# A minibinder on the surface of adenosylcobinamide kinase

The binder covered a varied surface of bacterial adenosylcobinamide kinase: a glycine-rich loop, a neighbouring cleft lined with both nonpolar and charged side chains, and a largely hydrophobic ledge formed by helices. The binder had 63 residues, arranged as two helices joined by a loop. All structures and binding outcomes here are in silico predictions, not measurements.

Target sequence: MQRGKITLIIGGGRSGKSSYGEALAKAIEGERFYIATAEVTDEEMAKRIEAHQKRREGLFSKTIEEPLDLAKALAKTEGASVVLLDCLTVWLGNVLHRRGLLDYYSEVEEFIEALKNNRTNLIIITNEVGQGIIPATQLSRHYRDHAGWLNQAVAQIADKVVWMVAGIPVVVKGGEV

Starting binder: SREREREREELMREAAKVFLKILIFYHFFMDDPDDDGITPEILELLEKLQERAEELEEELKRQ

Modelled complex:
């Protein structure tokens, strides 16, 4: 069975993880797909998301907008030479907003199962959500627990894990940068 | 009561929306170390979102 390579890119704020993921995708010739997880919530956020999309204009031939069902989004990636999934951080936030505070999220379980059967070259971006940005609340503690479990599960499946520190990639799993 | 439960659910949903906005801000405005998009005005927006999140947490504790 031929399984696609999975690279997980983890970093905090101002770490350069999206730029690094884009650079990895650019190095691979062919049809490049982008999975966008951000959900438009107001006019100011919409403007910033649009600007972010314009910055990468021309690099990706297809954008799959999927705020909730990442397993479904992955199923749409047949034919891609590389897929950039941006990002798990916002995606999990979407799940919590839609579903509330639960012990389990079927969206997460289905995504993890889809990753085990992944057939494309997949680059996944996630944040280490830093101190001081998110207030200490019940919701933030719940999010951090689930984000930690999610990142661990994805890292265990991934072939390569890269930790972004101040714009410098550090390979923590799977060999050289 | 069911009315109080519905009110709490609405507060929690609003809190989750504010939290999601903070996550989006963090990802799109603060990701790239070379990005000039972080201005005093944008940081003030983040501070207001953080204050709103804390306000909603306090309201939820009173429920």
């Amino acid at each position: 069975m031929q399984r696609g390579k999975i690279t997980l890119i983890i970093g905090g704020g101002r770490s350069g993880k999206s730029s690094y993921g884009e650079a990895l995708a650019k190095a691979i010739e062919g049809e490049r797909f982008y999975i966008a997880t951000a959900e438009v919530t107001d006019e100011e956020m919409a403007k910033r998301i649009e600007a972010h999309q314009k910055r990468r204009e021309g690099l990706f031939s297809k954008t799959i907008e999927e705020p909730l069902d990442l397993a479904k989004a992955l199923a749409k990636t047949e034919g891609a030479s590389v897929v950039l999934l941006d990002c798990l951080t916002v995606w999990l936030g979407n799940v919590l907003h839609r579903r509330g505070l639960l012990d389990y999220y079927s969206e997460v379980e289905e995504f993890i199962e889809a990753l085990k059967n992944n057939r494309t070259n997949l680059i996944i971006i996630t944040n280490e959500v830093g101190q001081g940005i998110i207030p200490a609340t019940q919701l933030s503690r719940h999010y951090r627990d689930h984000a930690g479990w999610l990142n661990q599960a994805v890292a265990q499946i991934a072939d390569k894990v890269v930790w972004m520190v101040a714009g410098i990639p550090v390979v923590v799993k799977g060999g050289e940068v | 009561s069911r009315e109080r439960e519905r009110e709490r659910e609405e507060l929690m949903r609003e809190a989750a929306k504010v939290f999601l906005k903070i996550l989006i801000f963090y990802h799109f405005f603060m990701d790239d170390p070379d990005d000039d998009g972080i201005t005093p005005e944008i940081l003030e927006l983040l501070e207001k979102l953080q204050e709103r999140a804390e306000e909603l947490e306090e309201e939820l504790k009173r429920q």

The binder's first helix ran from the ledge, around target H97, L101 and L139, into the cleft, around target M45, I49 and V90. Its loop met target G13 to S18, and its second helix touched target I133 to Q138. Each variant was made from the best design so far, called the baseline, and its substitutions were carried forward only if it outperformed that design.

## The cleft and its flanks

With L23N+F28Q, computed binding went down sharply. Binder L23 had rested against target Y143, while F28 had nestled among target A38, I49 and H52. The variant could not be placed reliably on the target. Trading two hydrophobic side chains for polar amides probably removed important packing, though the cost of each was not separated.

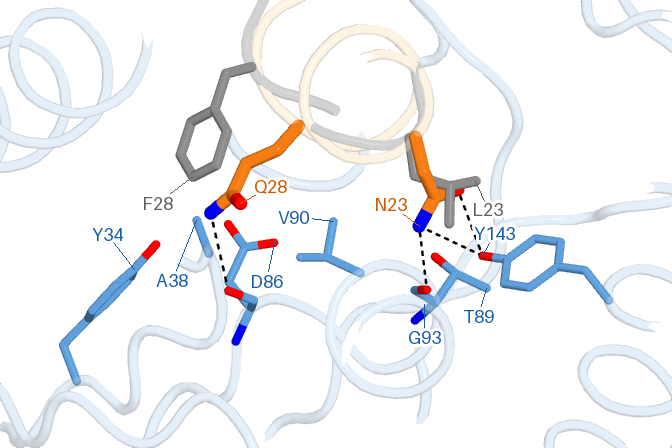
Binder F28Q and L23N near target A38, V90 and Y143, with old side chains gray, new ones orange and target residues blue. These views use one predicted model apiece and draw its polar contacts as dashes; the text goes by what most predictions agree on, which may be fewer bonds.

R13E+F28Y left computed binding essentially unchanged. Binder position 13 only grazed target H97 with either charge. Y28 kept the ring contacts with target A38, I49 and H52, although the backbone hydrogen bond to target R48 disappeared. The cleft seemed to tolerate an added hydroxyl.

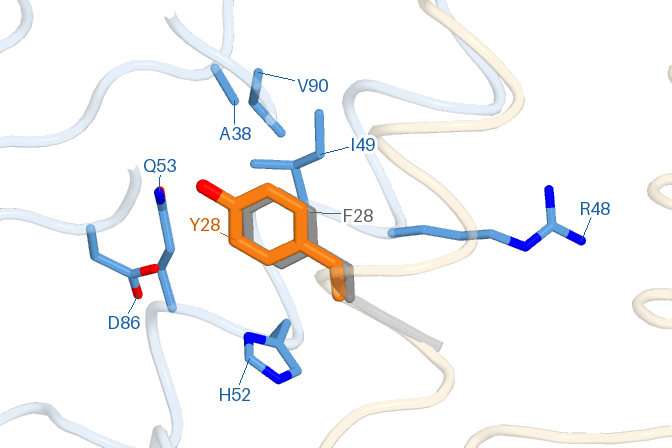
Binder F28Y among target A38, R48, I49 and H52.

K17L+E57D outperformed the starting design in silico and became the baseline. Binder L17 still met target H97 and also reached T41, while the shorter D57 preserved the contacts with target T137 and Q138. Elsewhere, binder I22 and L46 gained packing against target P135 and I133, respectively, and binder D32 formed a salt bridge with target R55. The benefit may have come from a broader settling of the interface.

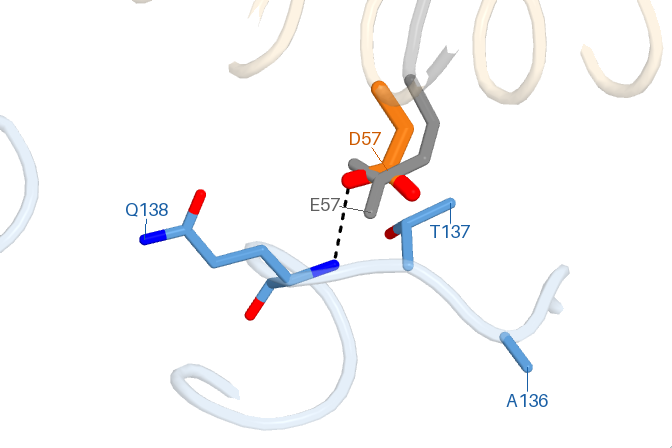
Binder E57D beside target A136, T137 and Q138.

## The glycine-rich loop and the cleft wall

D31T+D32E made no appreciable difference to the modelled interaction. Binder position 31 exchanged a salt bridge with target K17 for backbone hydrogen bonds to target R14, S15 and G16. Position 32 left target R55 and hydrogen-bonded to target S18 and S19. One polar network apparently compensated for the other.

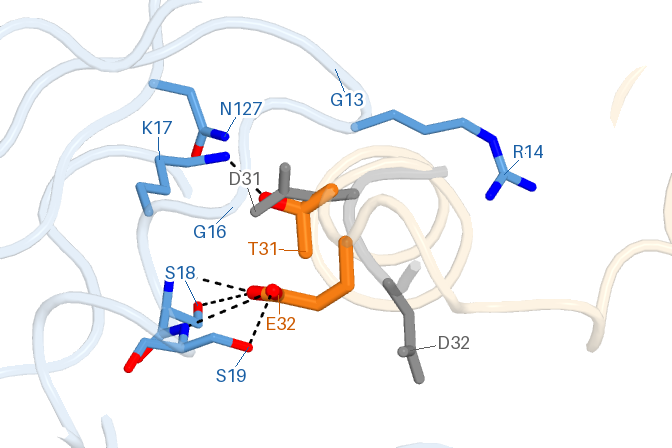
Binder D31T and D32E near target R14, G16, K17, S18 and S19.

For I22M+I24M, predicted affinity stayed level. Both methionines kept the earlier packing, with binder M22 additionally reaching target I134 and M24 reaching target T41. Methionine is more flexible than isoleucine, and the cost of ordering it may have offset the extra contact.

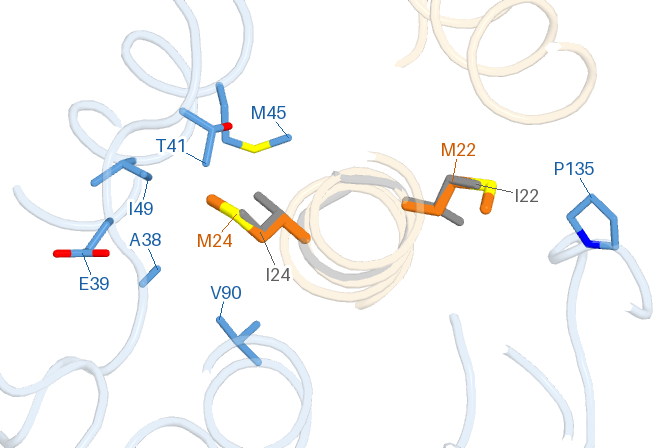
Binder I24M and I22M with target T41, M45, V90 and P135.

F25R+F29L was expected to reduce affinity. Binder R25 stayed against target M45 and added salt bridges to target D42 and E44, while L29 still touched target R48. However, binder K21 lost its own bridge to D42, and binder I22 and Q50 lost contacts with target P135 and I133. The new ion pairs may simply have displaced useful interactions.

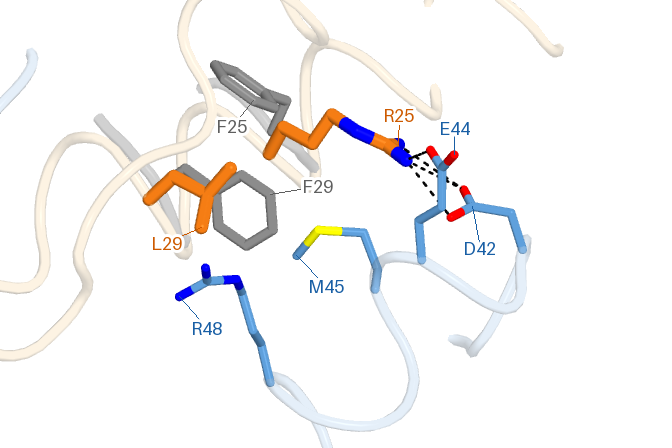
Binder F25R and F29L near target D42, E44, M45 and R48.

A15E+I24D made the modelled interaction much weaker. Binder E15 reached target L139 more fully than alanine had, while D24 kept target M45 but lost V90. Both substitutions put a carboxylate against nonpolar side chains, where shedding water is costly, so either could have contributed.

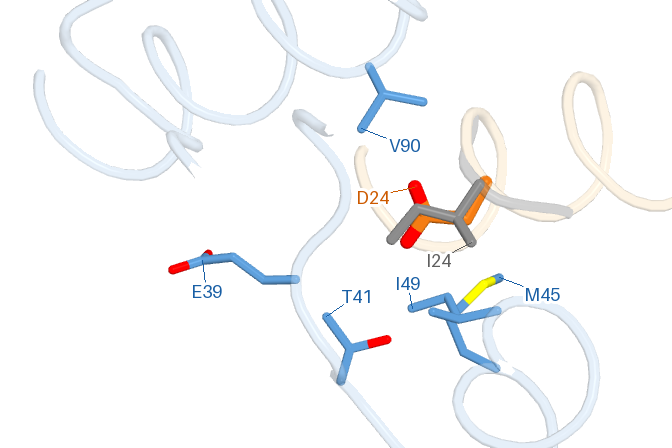
Binder I24D beside target M45, I49 and V90.

## The acidic residues in and around the cleft

R13A+L23I+H27K+E44A performed about as well as the baseline in silico. Binder H27 had hydrogen-bonded to target D86 and N127, whereas K27 made a salt bridge with D86. Binder I23 extended its packing from target Y143 to T89, V90 and I134, and binder positions 13 and 44 had little or no contact. These gains were perhaps cancelled as binder K21 lost its bridge to target D42 and binder I24 lost target V90.

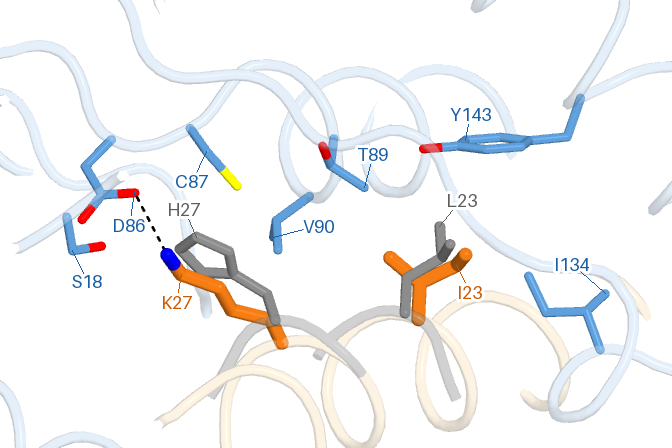
Binder H27K and L23I with target D86, T89, V90 and Y143.

With H27K+L45Y, computed binding went up, and both substitutions joined the baseline. Binder K27 again paired with target D86 while lying against C87 and V90, an arrangement suited to lysine's charged tip and nonpolar stem. On the second helix, L45 had touched only target E44, whereas Y45 also covered target D42 and M45 and hydrogen-bonded to D42. Since H27K had already appeared in a neutral variant, tyrosine was a plausible contributor, but neither substitution was tested alone.

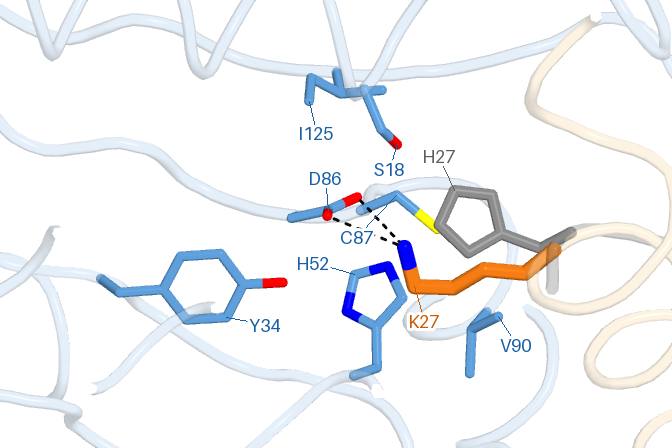
Binder H27K near target S18, D86, C87 and V90.

## The ledge and the target's loops

A16P+L17Y+I22V+Y45R underperformed badly in silico. The binder adopted a different pose, with P16 leaving target H97 and Y17 spreading over target L96, H97, G100 and L139. Binder V22 lost target I134, and R45 paired with target D42 but gave up E44 and M45. Proline cannot donate a helical backbone hydrogen bond and may have distorted the first helix, although the other substitutions clouded that reading.

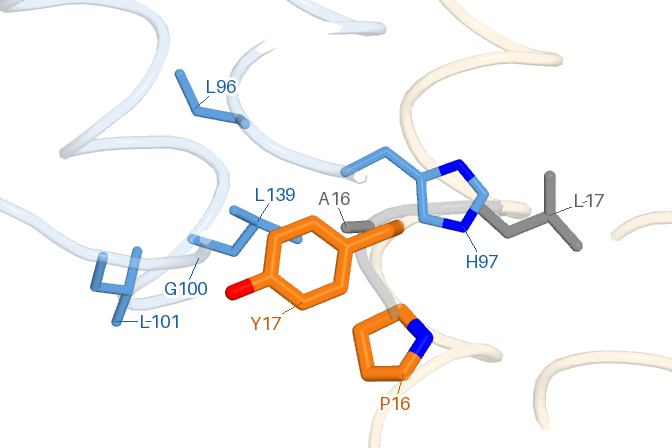
Binder L17Y and A16P with target L96, H97, G100 and L139.

After D31S+E54R, predicted affinity was much the same. Binder S31 gave up the salt bridge to target K17 and the backbone hydrogen bond to target R14, while R54 only brushed target P135, where glutamate had packed. Those contacts appeared dispensable in this setting.

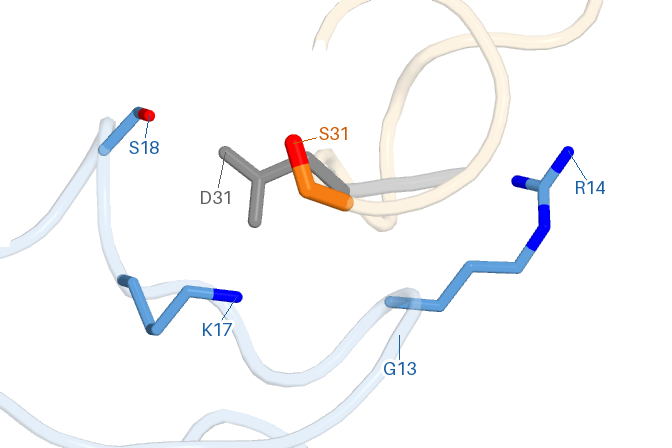
Binder D31S beside target G13, R14, K17 and S18.

M12I+A16L+F19L+F29Y was expected to enhance affinity and became the baseline. Binder A16 had touched only target H97, but L16 also reached target L96, G100, L101 and L139. The smaller L19 kept target I134 and Y143 while releasing L139 and S140. Binder I12 stayed on target L101, and Y29 on target M45 and R48. Fuller coverage of the ledge was a likely explanation, though the gain belonged to the whole set.

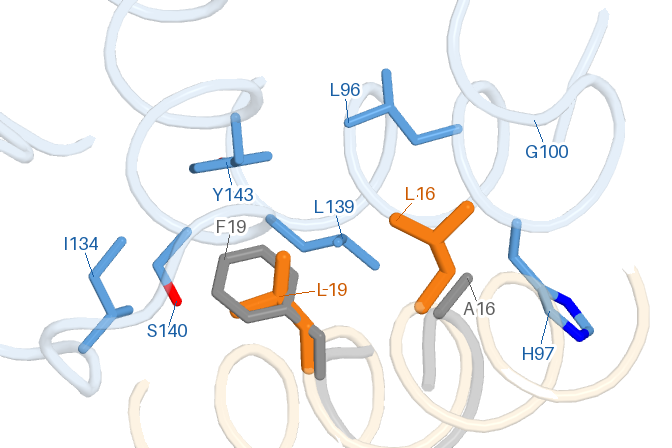
Binder A16L and F19L among target L96, H97, I134, L139 and Y143.

## The two ends of the first helix's footprint

F28W+P33D weakened the modelled interaction. Binder W28 kept most of phenylalanine's contacts but lost target M45. Binder P33 had lain along target R14, S15 and G16, whereas D33 hydrogen-bonded to target S19 instead. A poorer fit of the larger ring, a rearranged loop, or both could have been responsible.

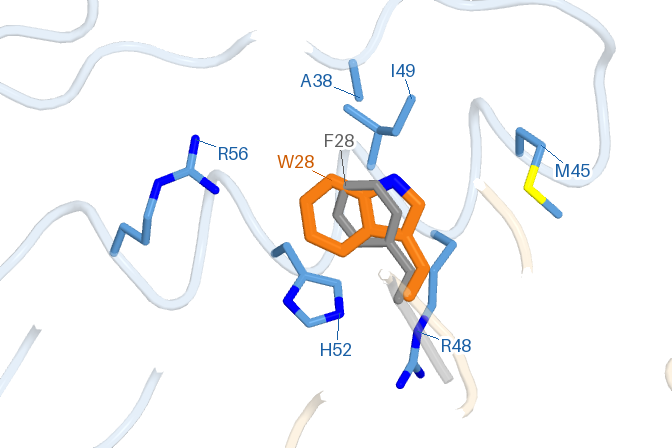
Binder F28W with target A38, M45, R48, I49 and H52.

Computed binding held steady with L16F+P33S+D35G+D36R. Binder F16 covered the same ledge residues as leucine. The three loop positions largely let go of the target, losing hydrogen bonds to target R14 and a salt bridge to target R48. This suggested that the ledge accepted either large hydrophobic side chain and that these loop contacts were not essential.

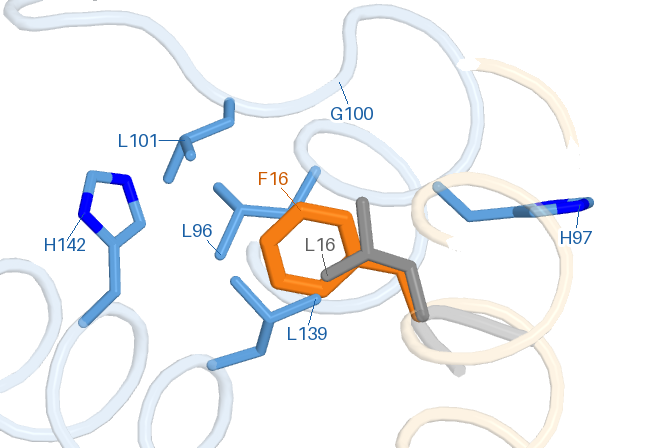
Binder L16F against target L96, H97, L101 and L139.

L16H+Y29D was expected to hurt binding severely. Binder L16 had covered the ledge and Y29 had leaned on target M45 and R48, but no dependable arrangement emerged for the variant. More polar side chains at two separate packing sites probably undermined the interface.

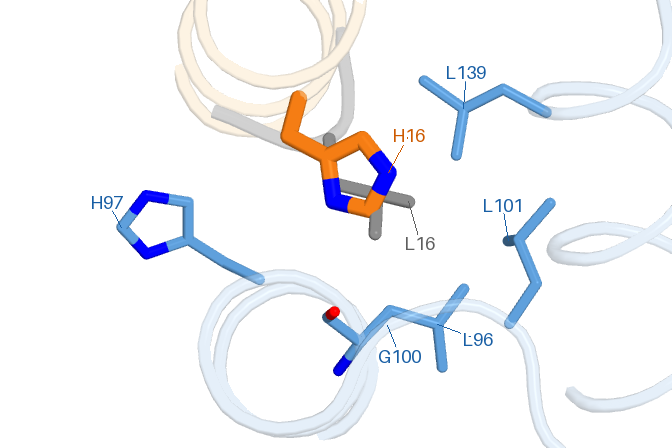
Binder L16H with target L96, H97, L101 and L139.

## The surface around target I134 and Y143

With I12V+R13H+L23W+F28W, computed binding fell steeply. Binder V12 kept target L101, H13 hydrogen-bonded to target H97, and W23 reached beyond target Y143 to T89, N127, V129 and I134. Meanwhile, binder W28 lost target A38 and M45, L19 lost target I134, and Y29 lost target M45. The bulky tryptophans may have gained contact in one place by disturbing the fit in others.

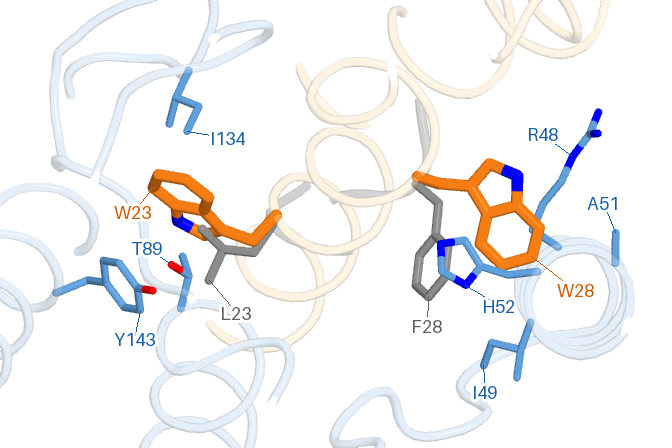
Binder F28W and L23W near target I49, H52, T89, I134 and Y143.

I22L+Y26D was expected neither to help nor to hurt. Binder L22 loosened its contact with target P135. D26 stayed against target I133 but hydrogen-bonded to target N127 in place of the I133 backbone. That polar partner may explain why aspartate was tolerated here.

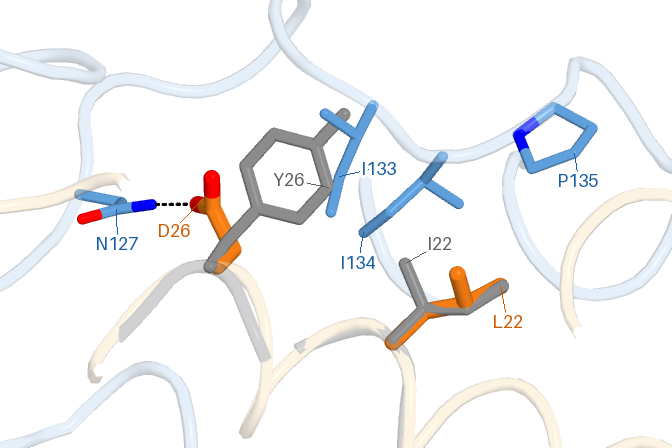
Binder Y26D and I22L beside target N127, I133, I134 and P135.

## The whole interface

The best design combined M12I+A16L+K17L+F19L+H27K+F29Y+L45Y+E57D. It far outperformed the start in silico, and its interface was predicted with confidence.

Final binder: SREREREREELIREALLVLLKILIFYKFYMDDPDDDGITPEILEYLEKLQERAEELDEELKRQ

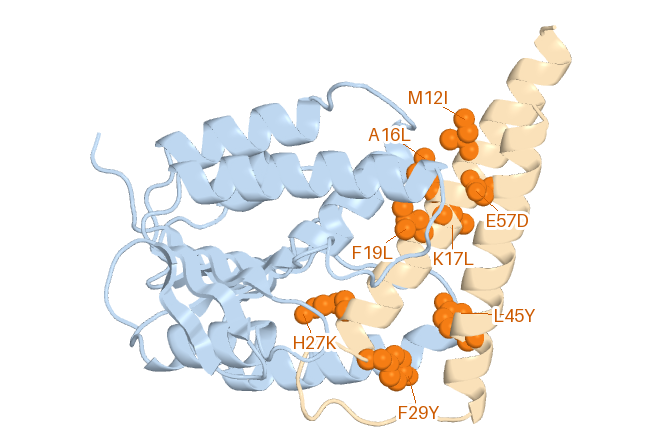
The final complex, with the target pale blue, the binder pale orange and side chains that differ from the start as orange spheres.

The predictions favored a largely hydrophobic first helix as the core of the interface, although every preference was inferred from substitutions made in groups. On the binder, that meant leucine or phenylalanine at 16 for the ledge, medium-sized nonpolar residues at 19, 23 and 24, phenylalanine or tyrosine at 28 for the cleft, and an aromatic ring at 29. The favored design also paired binder K27 with target D86 and laid binder Y45 across target D42 and M45. Binder position 26 and much of the loop were more permissive.

The predictions disfavored variants with proline in the first helix, polar or charged replacements at binder positions 16, 23, 24, 25, 28 or 29 (tyrosine aside), or tryptophan at 23 or 28. Extra salt bridges or bulk were not enough by themselves: this target appeared to want well-fitted nonpolar packing, with polar groups placed where a partner awaited them.